# Antibody swaps on the strands and loops of a DUF4397 protein

The surface this antibody covered was a stretch of beta strands with loops at its edges. It offered a cluster of aspartates, a patch of isoleucine and proline, and a row of mostly polar side chains. It belonged to a bacterial DUF4397 domain-containing protein, possibly a single domain of it.

Target sequence: MTITQIKVTKADNELFLIASTARGSSELLHYKSGGNKPVDVTIYPSVILAPGTYSLTMVGVNWGGPSAYEVIVTEDDTDTPYSGGSSSGSVGVDWTQTISINI

Starting antibody Fv: VH: QVQLVQSGAEVKKPGASVKVSCKASGYTSTNEYIHWVRQAPGQGLEWMGTINLNSGKTNYAQKFQGRVSMTRDTSTSTVYMELSSLRYEDTAVYYCARRLLILFGGRVLGESSALGYWGQGTLVTVSS VL: QSVLTQPASVSGSPGQSITISCTGTSSNDGGIYLVSWYQQHPGKAPKLMIYENSKRPSGVSSRFSGSKSGNTASLTISGLQAEDEADYYCFSFTSNGIKVFGGGTKLTVL

Structure prediction before any mutation:
């Protein structure tokens, strides 16, 4: 299956998307949000990455207060949501998700 | 401009099969998925499945698994949806549709999950 | 049983604003994502009005707007006109990637 796009619809407060192979990593996104604006970020991995299999790592970082993360990965015609977050208010990384993707 | 043109209306008996075609034209990409959606008289829209025009890869809604078969002809940019063992409740308008294309600089950059382009619909009537 | 619940009908007078809701049910999978809205006049194919919760395709009037809050998406039509009388469908996917339409809402303009 081939990834066509990655959409970020929630990133409260901060989100990293990292694509990795045995030869190294590429940062696909580093998003910081301190505001109330809707998050609307789209990444087209084929613009950045050579064809191949990657490990996509999603890291959510909270700055205090509730957190929320939502990433939608599209492979072929299938949209798969990944979401996380906490009501606890802890500062630091409070969400991680790693998946295998093909470009 | 993206255009989807479907084959004409069909009348079939219960137990028969029907094959509806959908010809794609206009701006296209190498990753072109055609969706099939049906609508029974007076009812809502129902997603049936997809086929990739380029690879022929299919994904069917569970309800239609075993009765639906989608194929394509890349030389004519045409997909086909065949529904077998027809029942009275299969009477519906059958639409093909395509995800909205996101264009940048004349190139297809990506696609939305939304169905941006629709065929005119094909009425299939199942009656004895 | 639709995963996405819409009211069966709504009505309004010319010039008013109306809102159509689309709610995912927690009993099925709870989530709705990248909601799109379709207008369908009798005998015609659906037309995309809103995609990705709130975006308008080229050629769609700014009287149409979309939003999403939690598990509920909304289509708002301002300055209601007679030609807005139609059926409206929301479309989304579940957390398992299953594509689904709402049951539809008939809009009547009085």
């Amino acid at each position: 299956m081939t990834i066509t796009q990655i959409k970020v619809t929630k990133a409260d407060n901060e989100l990293f998307l990292i694509a990795s192979t045995a030869r190294g990593s590429s940062e696909l996104l580093h998003y910081k949000s301190g505001g109330n604006k809707p998050v609307d970020v789209t990444i087209y991995p084929s613009v950045i990455l050579a064809p191949g299999t990657y490990s996509l790592t999603m890291v959510g970082v909270n700055w205090g207060g509730p957190s929320a993360y939502e990433v939608i990965v599209t492979e072929d015609d299938t949209d798969t949501p990944y979401s996380g977050g906490s009501s606890s208010g802890s500062v630091g990384v409070d969400w991680t998700q790693t998946i295998s993707i093909n470009i | 401009q993206v255009q989807l043109v479907q084959s004409g209306a069909e009348v079939k008996k219960p137990g028969a099969s029907v094959k509806v075609s959908c010809k794609a034209s206009g701006y296209t990409s190498t990753n072109e998925y055609i969706h099939w959606v049906r609508q029974a008289p007076g009812q809502g829209l129902e997603w049936m499945g997809t086929i990739n025009l380029n690879s022929g890869k299919t994904n069917y809604a569970q309800k239609f698994q075993g009765r639906v078969s989608m194929t394509r002809d890349t030389s004519t940019s045409t997909v086909y949806m065949e529904l077998s063992s027809l029942r009275y409740e299969d009477t519906a308008v059958y639409y093909c549709a395509r995800r909205l294309l996101i264009l940048f600089g004349g190139r297809v950059l990506g696609e939305s999950s939304a169905l941006g382009y629709w065929g005119q619909g094909t009425l299939v009537t199942v009656s004895s | 049983q639709s995963v996405l619940t819409q009211p069966a009908s709504v009505s309004g007078s010319p010039g008013q604003s109306i809102t159509i809701s689309c709610t995912g049910t927690s009993s099925n999978d709870g989530g709705i994502y990248l909601v799109s809205w379709y207008q369908q006049h009798p005998g015609k194919a659906p037309k995309l009005m809103i995609y990705e919760n709130s975006k308008r395709p080229s050629g769609v009037s700014s009287r149409f707007s979309g939003s999403k809050s939690g598990n509920t998406a909304s289509l708002t039509i301002s300055g209601l006109q007679a030609e807005d009388e139609a059926d409206y469908y929301c479309f989304s996917f579940t957390s398992n990637g299953i594509k689904v339409f709402g049951g539809g809402t008939k809009l009547t303009v009085l």

All structures and binding effects described here were predicted by computer, not measured in a laboratory. H: and L: mark the antibody's heavy and light chains, numbered sequentially, and residues without a prefix are the target's. Each variant was built on and compared with the reference, the best design up to that point.

## L:Y33->E

In CDR-L1, L:Y33 lay against E70, I72 and P81. Glutamate in its place underperformed badly in silico, and no reliable model of the complex emerged. The swap removed a broad ring and probably put a negative charge beside E70, either of which could have hurt.

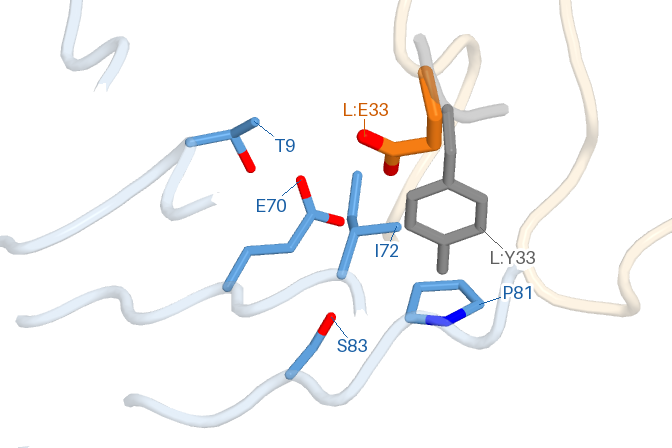
L:Y33->E near E70, I72 and P81, with the old side chain in gray, the new one in orange and target residues in blue. In every panel, a dashed line is a polar contact in that particular model; the text counts only contacts that most of the models share.

## L:F93->D

The ring of L:F93, in CDR-L3, rested on I72, D79 and P81. The aspartate variant underperformed in silico. It hydrogen-bonded to the D79 backbone but no longer covered I72 or P81, and the salt bridge from L:K55 to D40 disappeared. New hydrogen bonds apparently could not offset lost packing and a like charge next to D79.

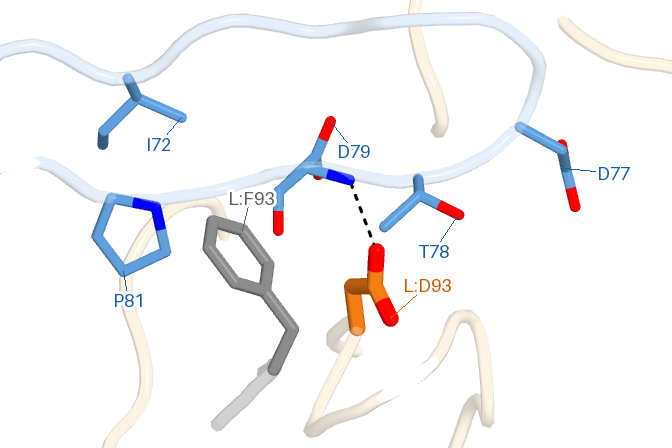
L:F93->D with I72, D79 and P81.

## H:S55->R + H:L109->I

H:S55 in CDR-H2 had no lasting contact with the target, while H:L109 in CDR-H3 leaned on Y44. Swapping both made no real difference in silico. Isoleucine kept the Y44 contact and arginine only grazed M1, so the interface seemed to gain little.

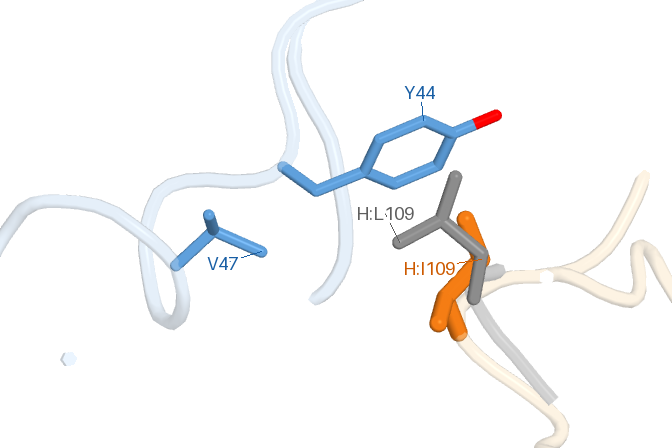
H:L109->I with Y44 and V47.

## L:G97->L

L:G97 in CDR-L3 just brushed D79. With leucine there, the design underperformed in silico. The new side chain only skimmed D79 and P81, and H:N31 gained a hydrogen bond to D76. These contacts did not explain the loss, though the loop may have needed glycine's flexibility.

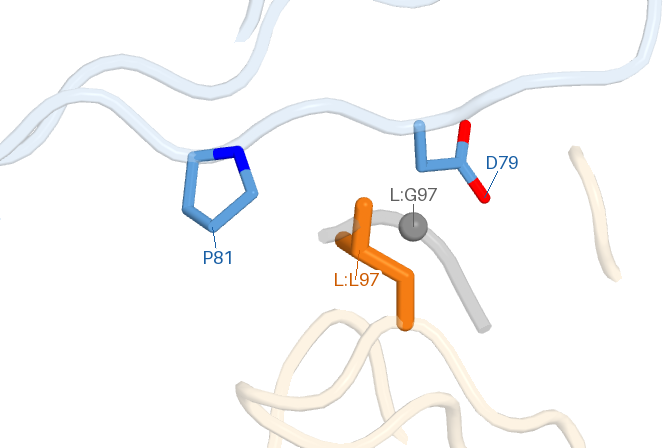
L:G97->L with D79 and P81.

## H:T50->A + H:S55->R

In CDR-H2, H:T50 sat against D77 and hydrogen-bonded to it, whereas H:S55 had no steady partner. This pair outperformed the starting design in silico and became the reference.

Alanine gave up the hydrogen bond, but arginine now formed a salt bridge with D76, a natural fit for this acidic loop. The same arginine had not made that bridge in the earlier pair, so the smaller residue at H:50 may have let the loop settle differently. Neither swap was tested alone.

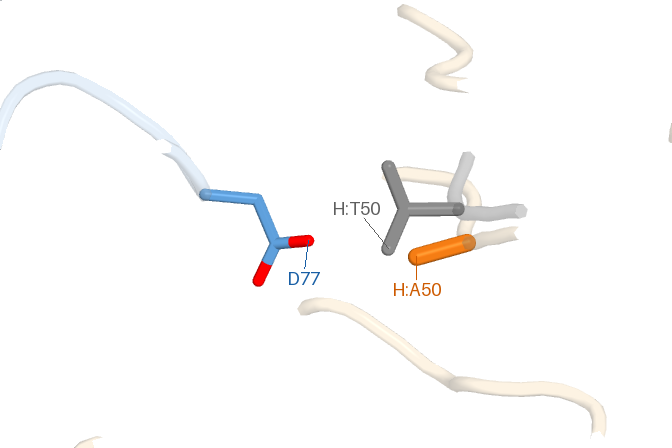
H:T50->A with D77.

## L:Y33->I

In the new reference, L:Y33 covered E70 and P81. Isoleucine underperformed by a wide margin in silico. It touched I72 and P81 but not E70, and L:F93 lost its contact with P81. With both an acidic and a hydrophobic replacement faring poorly, the site seemed to need tyrosine's flat ring, and perhaps its hydroxyl.

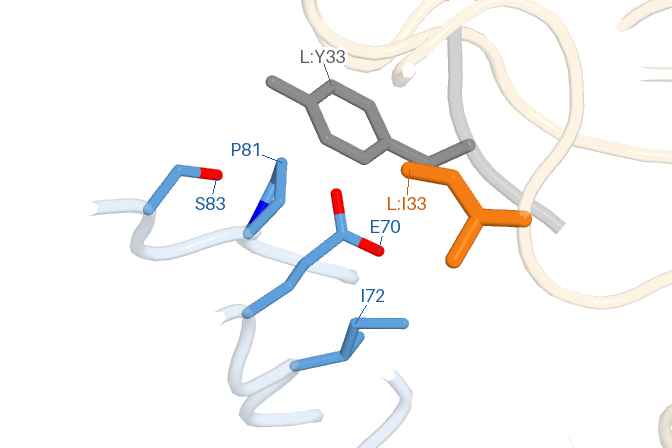
L:Y33->I with E70, I72 and P81.

## H:L109->D

H:L109 still rested on Y44. The aspartate variant came out level with the reference in silico. It scarcely reached Y44, but the neighboring H:G110 backbone gained a hydrogen bond to that residue. Leucine's packing therefore looked replaceable.

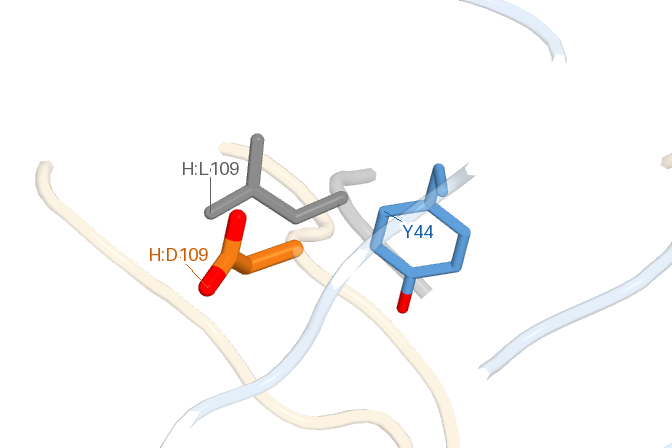
H:L109->D with Y44.

## H:G110->S

H:G110 in CDR-H3 made only glancing contact with Q5 and Y44. Serine outperformed it in silico and was carried forward.

The new side chain settled against T42. Farther away, H:N31 met I3, H:R55 hydrogen-bonded to the M1 backbone and H:N59 to D77, while L:E52 stopped packing against K7. A small polar side chain plausibly suited this polar strand and steadied the loop, shifting the fit across the interface.

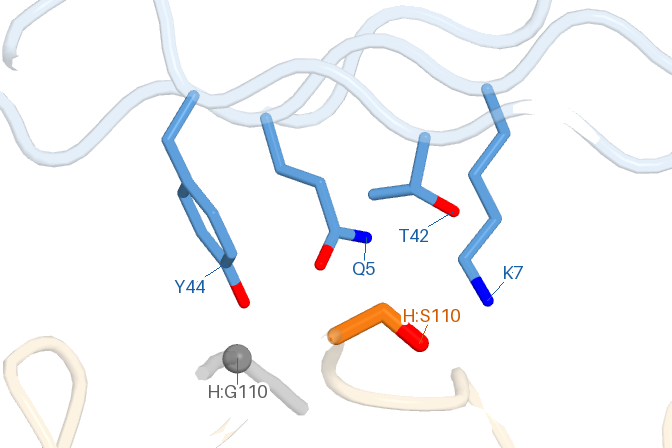
H:G110->S with Q5, K7, T42 and Y44.

## H:Y33->D + H:E111->D

H:Y33 in CDR-H1 lay over D76 and D77, and H:E111 in CDR-H3 hydrogen-bonded through its backbone to Q5 and K7. The double swap underperformed severely in silico, leaving no trustworthy binding geometry. An aspartate facing the acidic loop was the likelier culprit, since backbone bonds can survive a shorter side chain, but the two effects were not separated.

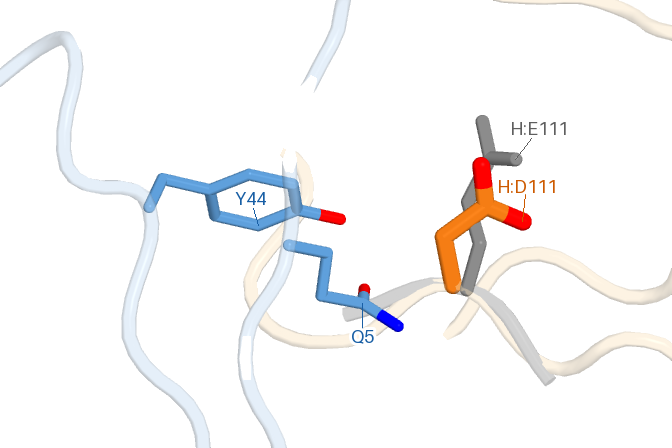
H:E111->D with Q5 and Y44, the variant laid onto the earlier design's pose.

## H:L109->A + L:T94->Y

By now H:L109 only skimmed T42 and Y44, as L:T94 in CDR-L3 did D79 and P81. In silico, the variant matched the reference. Alanine kept the faint contacts and tyrosine found no stable partner, suggesting that neither original side chain bore much load.

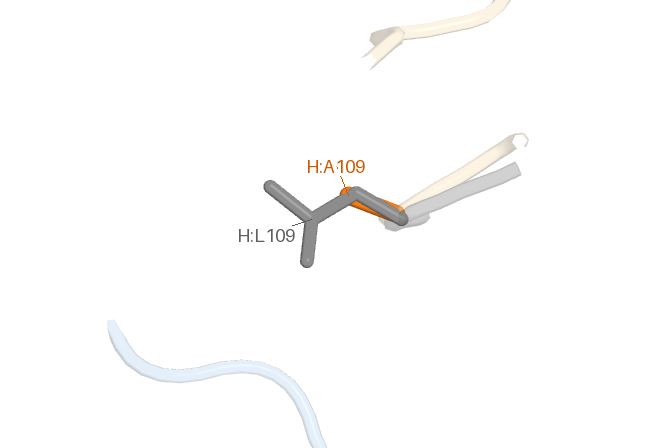
H:L109->A, with no target residue near enough to be drawn.

## L:K99->R

L:K99 in CDR-L3 held D77 through a salt bridge and a hydrogen bond to its backbone. Arginine performed about as well in silico. It kept both and added a bridge to D79, but H:N59 lost its bond to D77. The changes may have canceled out, with either positive side chain serving.

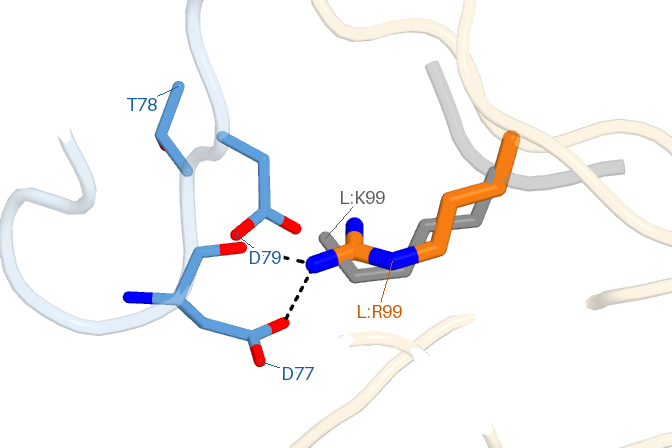
L:K99->R with D77, T78 and D79.

## H:T30->G

H:T30 in CDR-H1 was in slight contact with I3. Glycine underperformed in silico. It made no steady contact, and hydrogen bonds were lost from H:N31 to the D76 backbone and from the H:E111 backbone to K7. Because threonine had touched so little, a looser loop was a plausible cause.

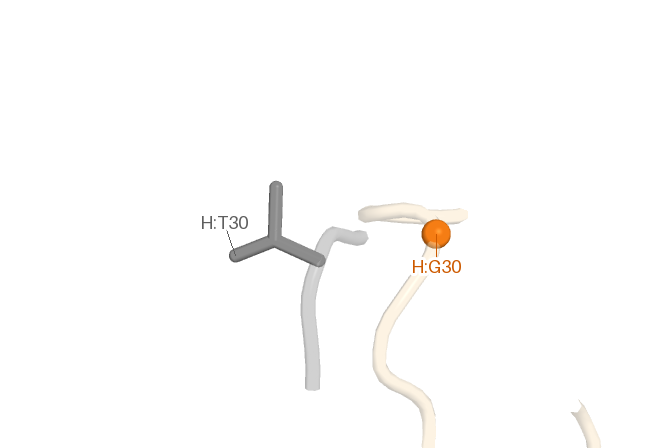
H:T30->G, the old binder laid onto the new pose, with no target residue close enough to show.

## H:T30->L

The same threonine, at the fringe of I3, was next replaced by leucine. The result was essentially a tie in silico. Leucine also made no steady contact and also cost H:N31 its bond to D76, so those losses alone could not explain the glycine result. The bond from H:E111 to K7 survived, consistent with a side chain here supporting the antibody's shape.

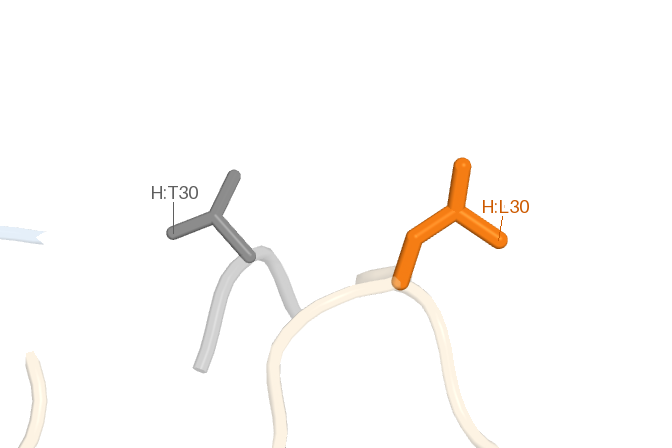
H:T30->L, the old binder laid onto the new pose, with no target residue in drawing range.

## L:K55->R

L:K55 in CDR-L2 formed a salt bridge with D40. Arginine left performance unchanged in silico. It preserved the bridge and added some packing on D40, which suggested that the charge mattered more than the group carrying it.

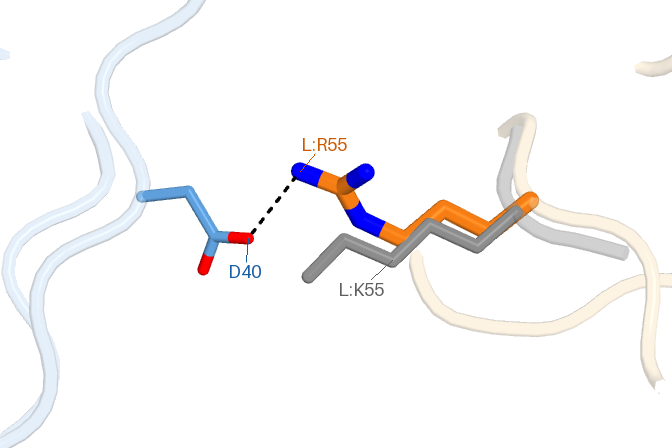
L:K55->R with D40.

## H:L109->I

H:L109, in light contact with T42 and Y44, was changed to isoleucine on its own. The variant outperformed the reference in silico and replaced it.

Isoleucine touched the target no more than leucine had, but H:S110 gained hydrogen bonds to K7 and T42. A beta-branched side chain restricts the backbone and may have positioned its neighbor's hydroxyl. That would fit the earlier pair containing this swap, which brought no gain while H:110 was still glycine.

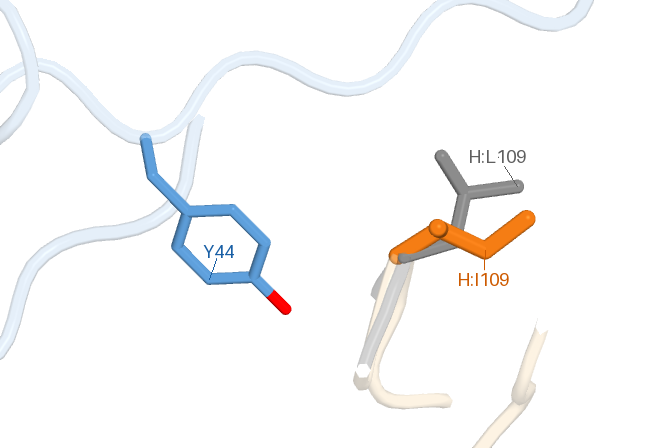
H:L109->I with Y44.

## L:L34->A

L:L34 in CDR-L1 sat against I72. Trimming it to alanine had no clear effect in silico. The contact vanished, so it was probably dispensable while L:Y33 and L:F93 still covered I72.

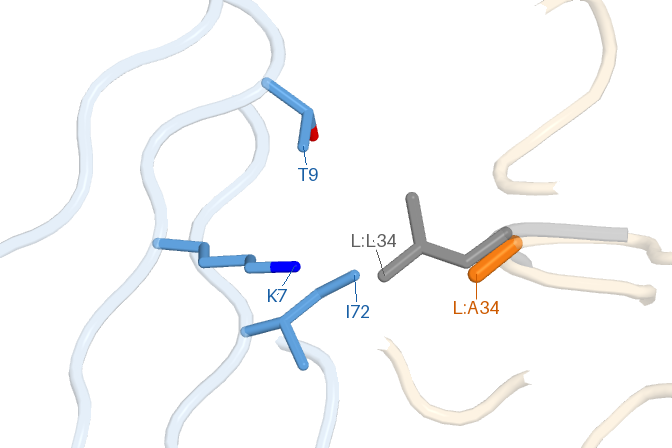
L:L34->A with K7, T9 and I72.

## H:S110->G

H:S110 nestled against T42 and hydrogen-bonded to both K7 and T42. Returning it to glycine underperformed heavily in silico.

Glycine merely brushed Y44. The H:E111 backbone lost its bonds to K7 and Y44, and H:N31 left I3. Gains elsewhere, including H:I109 packing on Y44, did not compensate. Serine appeared to organize this part of CDR-H3, perhaps all the more with isoleucine beside it.

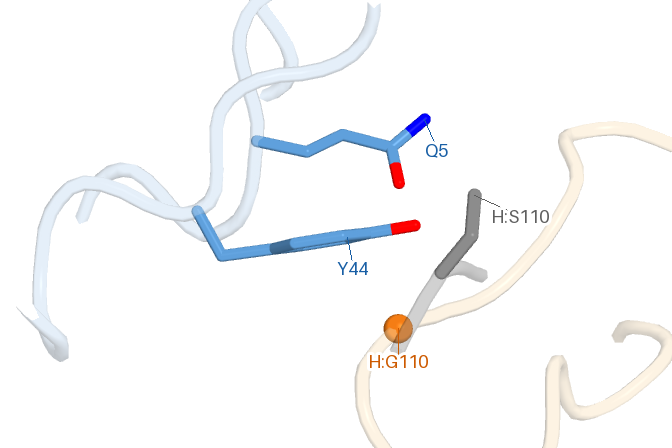
H:S110->G with Q5 and Y44, the old binder laid onto the new pose.

## The final design

The best design carried H:T50->A + H:S55->R + H:L109->I + H:G110->S, with the light chain unchanged. It far outperformed the start in silico, and its interface was predicted with confidence.

Final sequence: VH: QVQLVQSGAEVKKPGASVKVSCKASGYTSTNEYIHWVRQAPGQGLEWMGAINLNRGKTNYAQKFQGRVSMTRDTSTSTVYMELSSLRYEDTAVYYCARRLLILFGGRVISESSALGYWGQGTLVTVSS VL: QSVLTQPASVSGSPGQSITISCTGTSSNDGGIYLVSWYQQHPGKAPKLMIYENSKRPSGVSSRFSGSKSGNTASLTISGLQAEDEADYYCFSFTSNGIKVFGGGTKLTVL

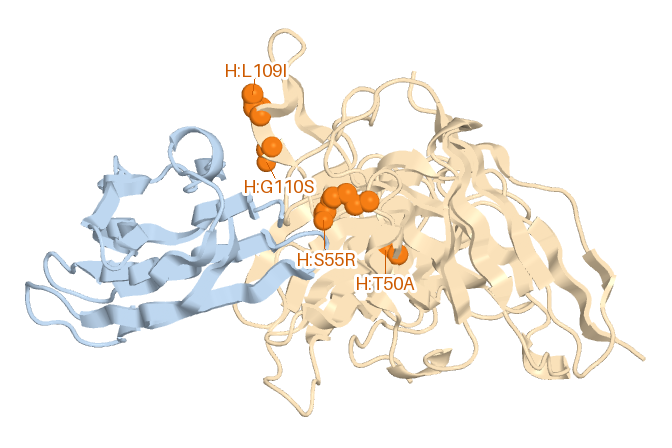
The final complex, target in pale blue and antibody in pale orange, with side chains that differ from the start as orange spheres.

## What this target wants from a binder

The predictions favored positive charges and hydrogen-bond donors around D76, D77 and D79, supplied by H:R55, H:K57, H:N59, H:R99 and L:K99. H:Y33 covered the same loop, and the arginine at H:55 helped when paired with alanine at H:50. Lysine and arginine served equally at L:99, and at L:55 opposite D40.

Over I72 and P81, the models preferred the aromatic rings of L:Y33 and L:F93. Along Q5, K7, T42 and Y44, they favored serine at H:110, isoleucine before it and backbone hydrogen bonds from H:E111. H:109 otherwise tolerated varied side chains, and L:34 could be small.

The changes predicted to be worth avoiding were acidic residues facing the target's own carboxylates, loss of either light-chain ring, leucine at L:97, and glycine at H:30 or H:110. Even residues that hardly touched the target could matter, probably by shaping the loops that did.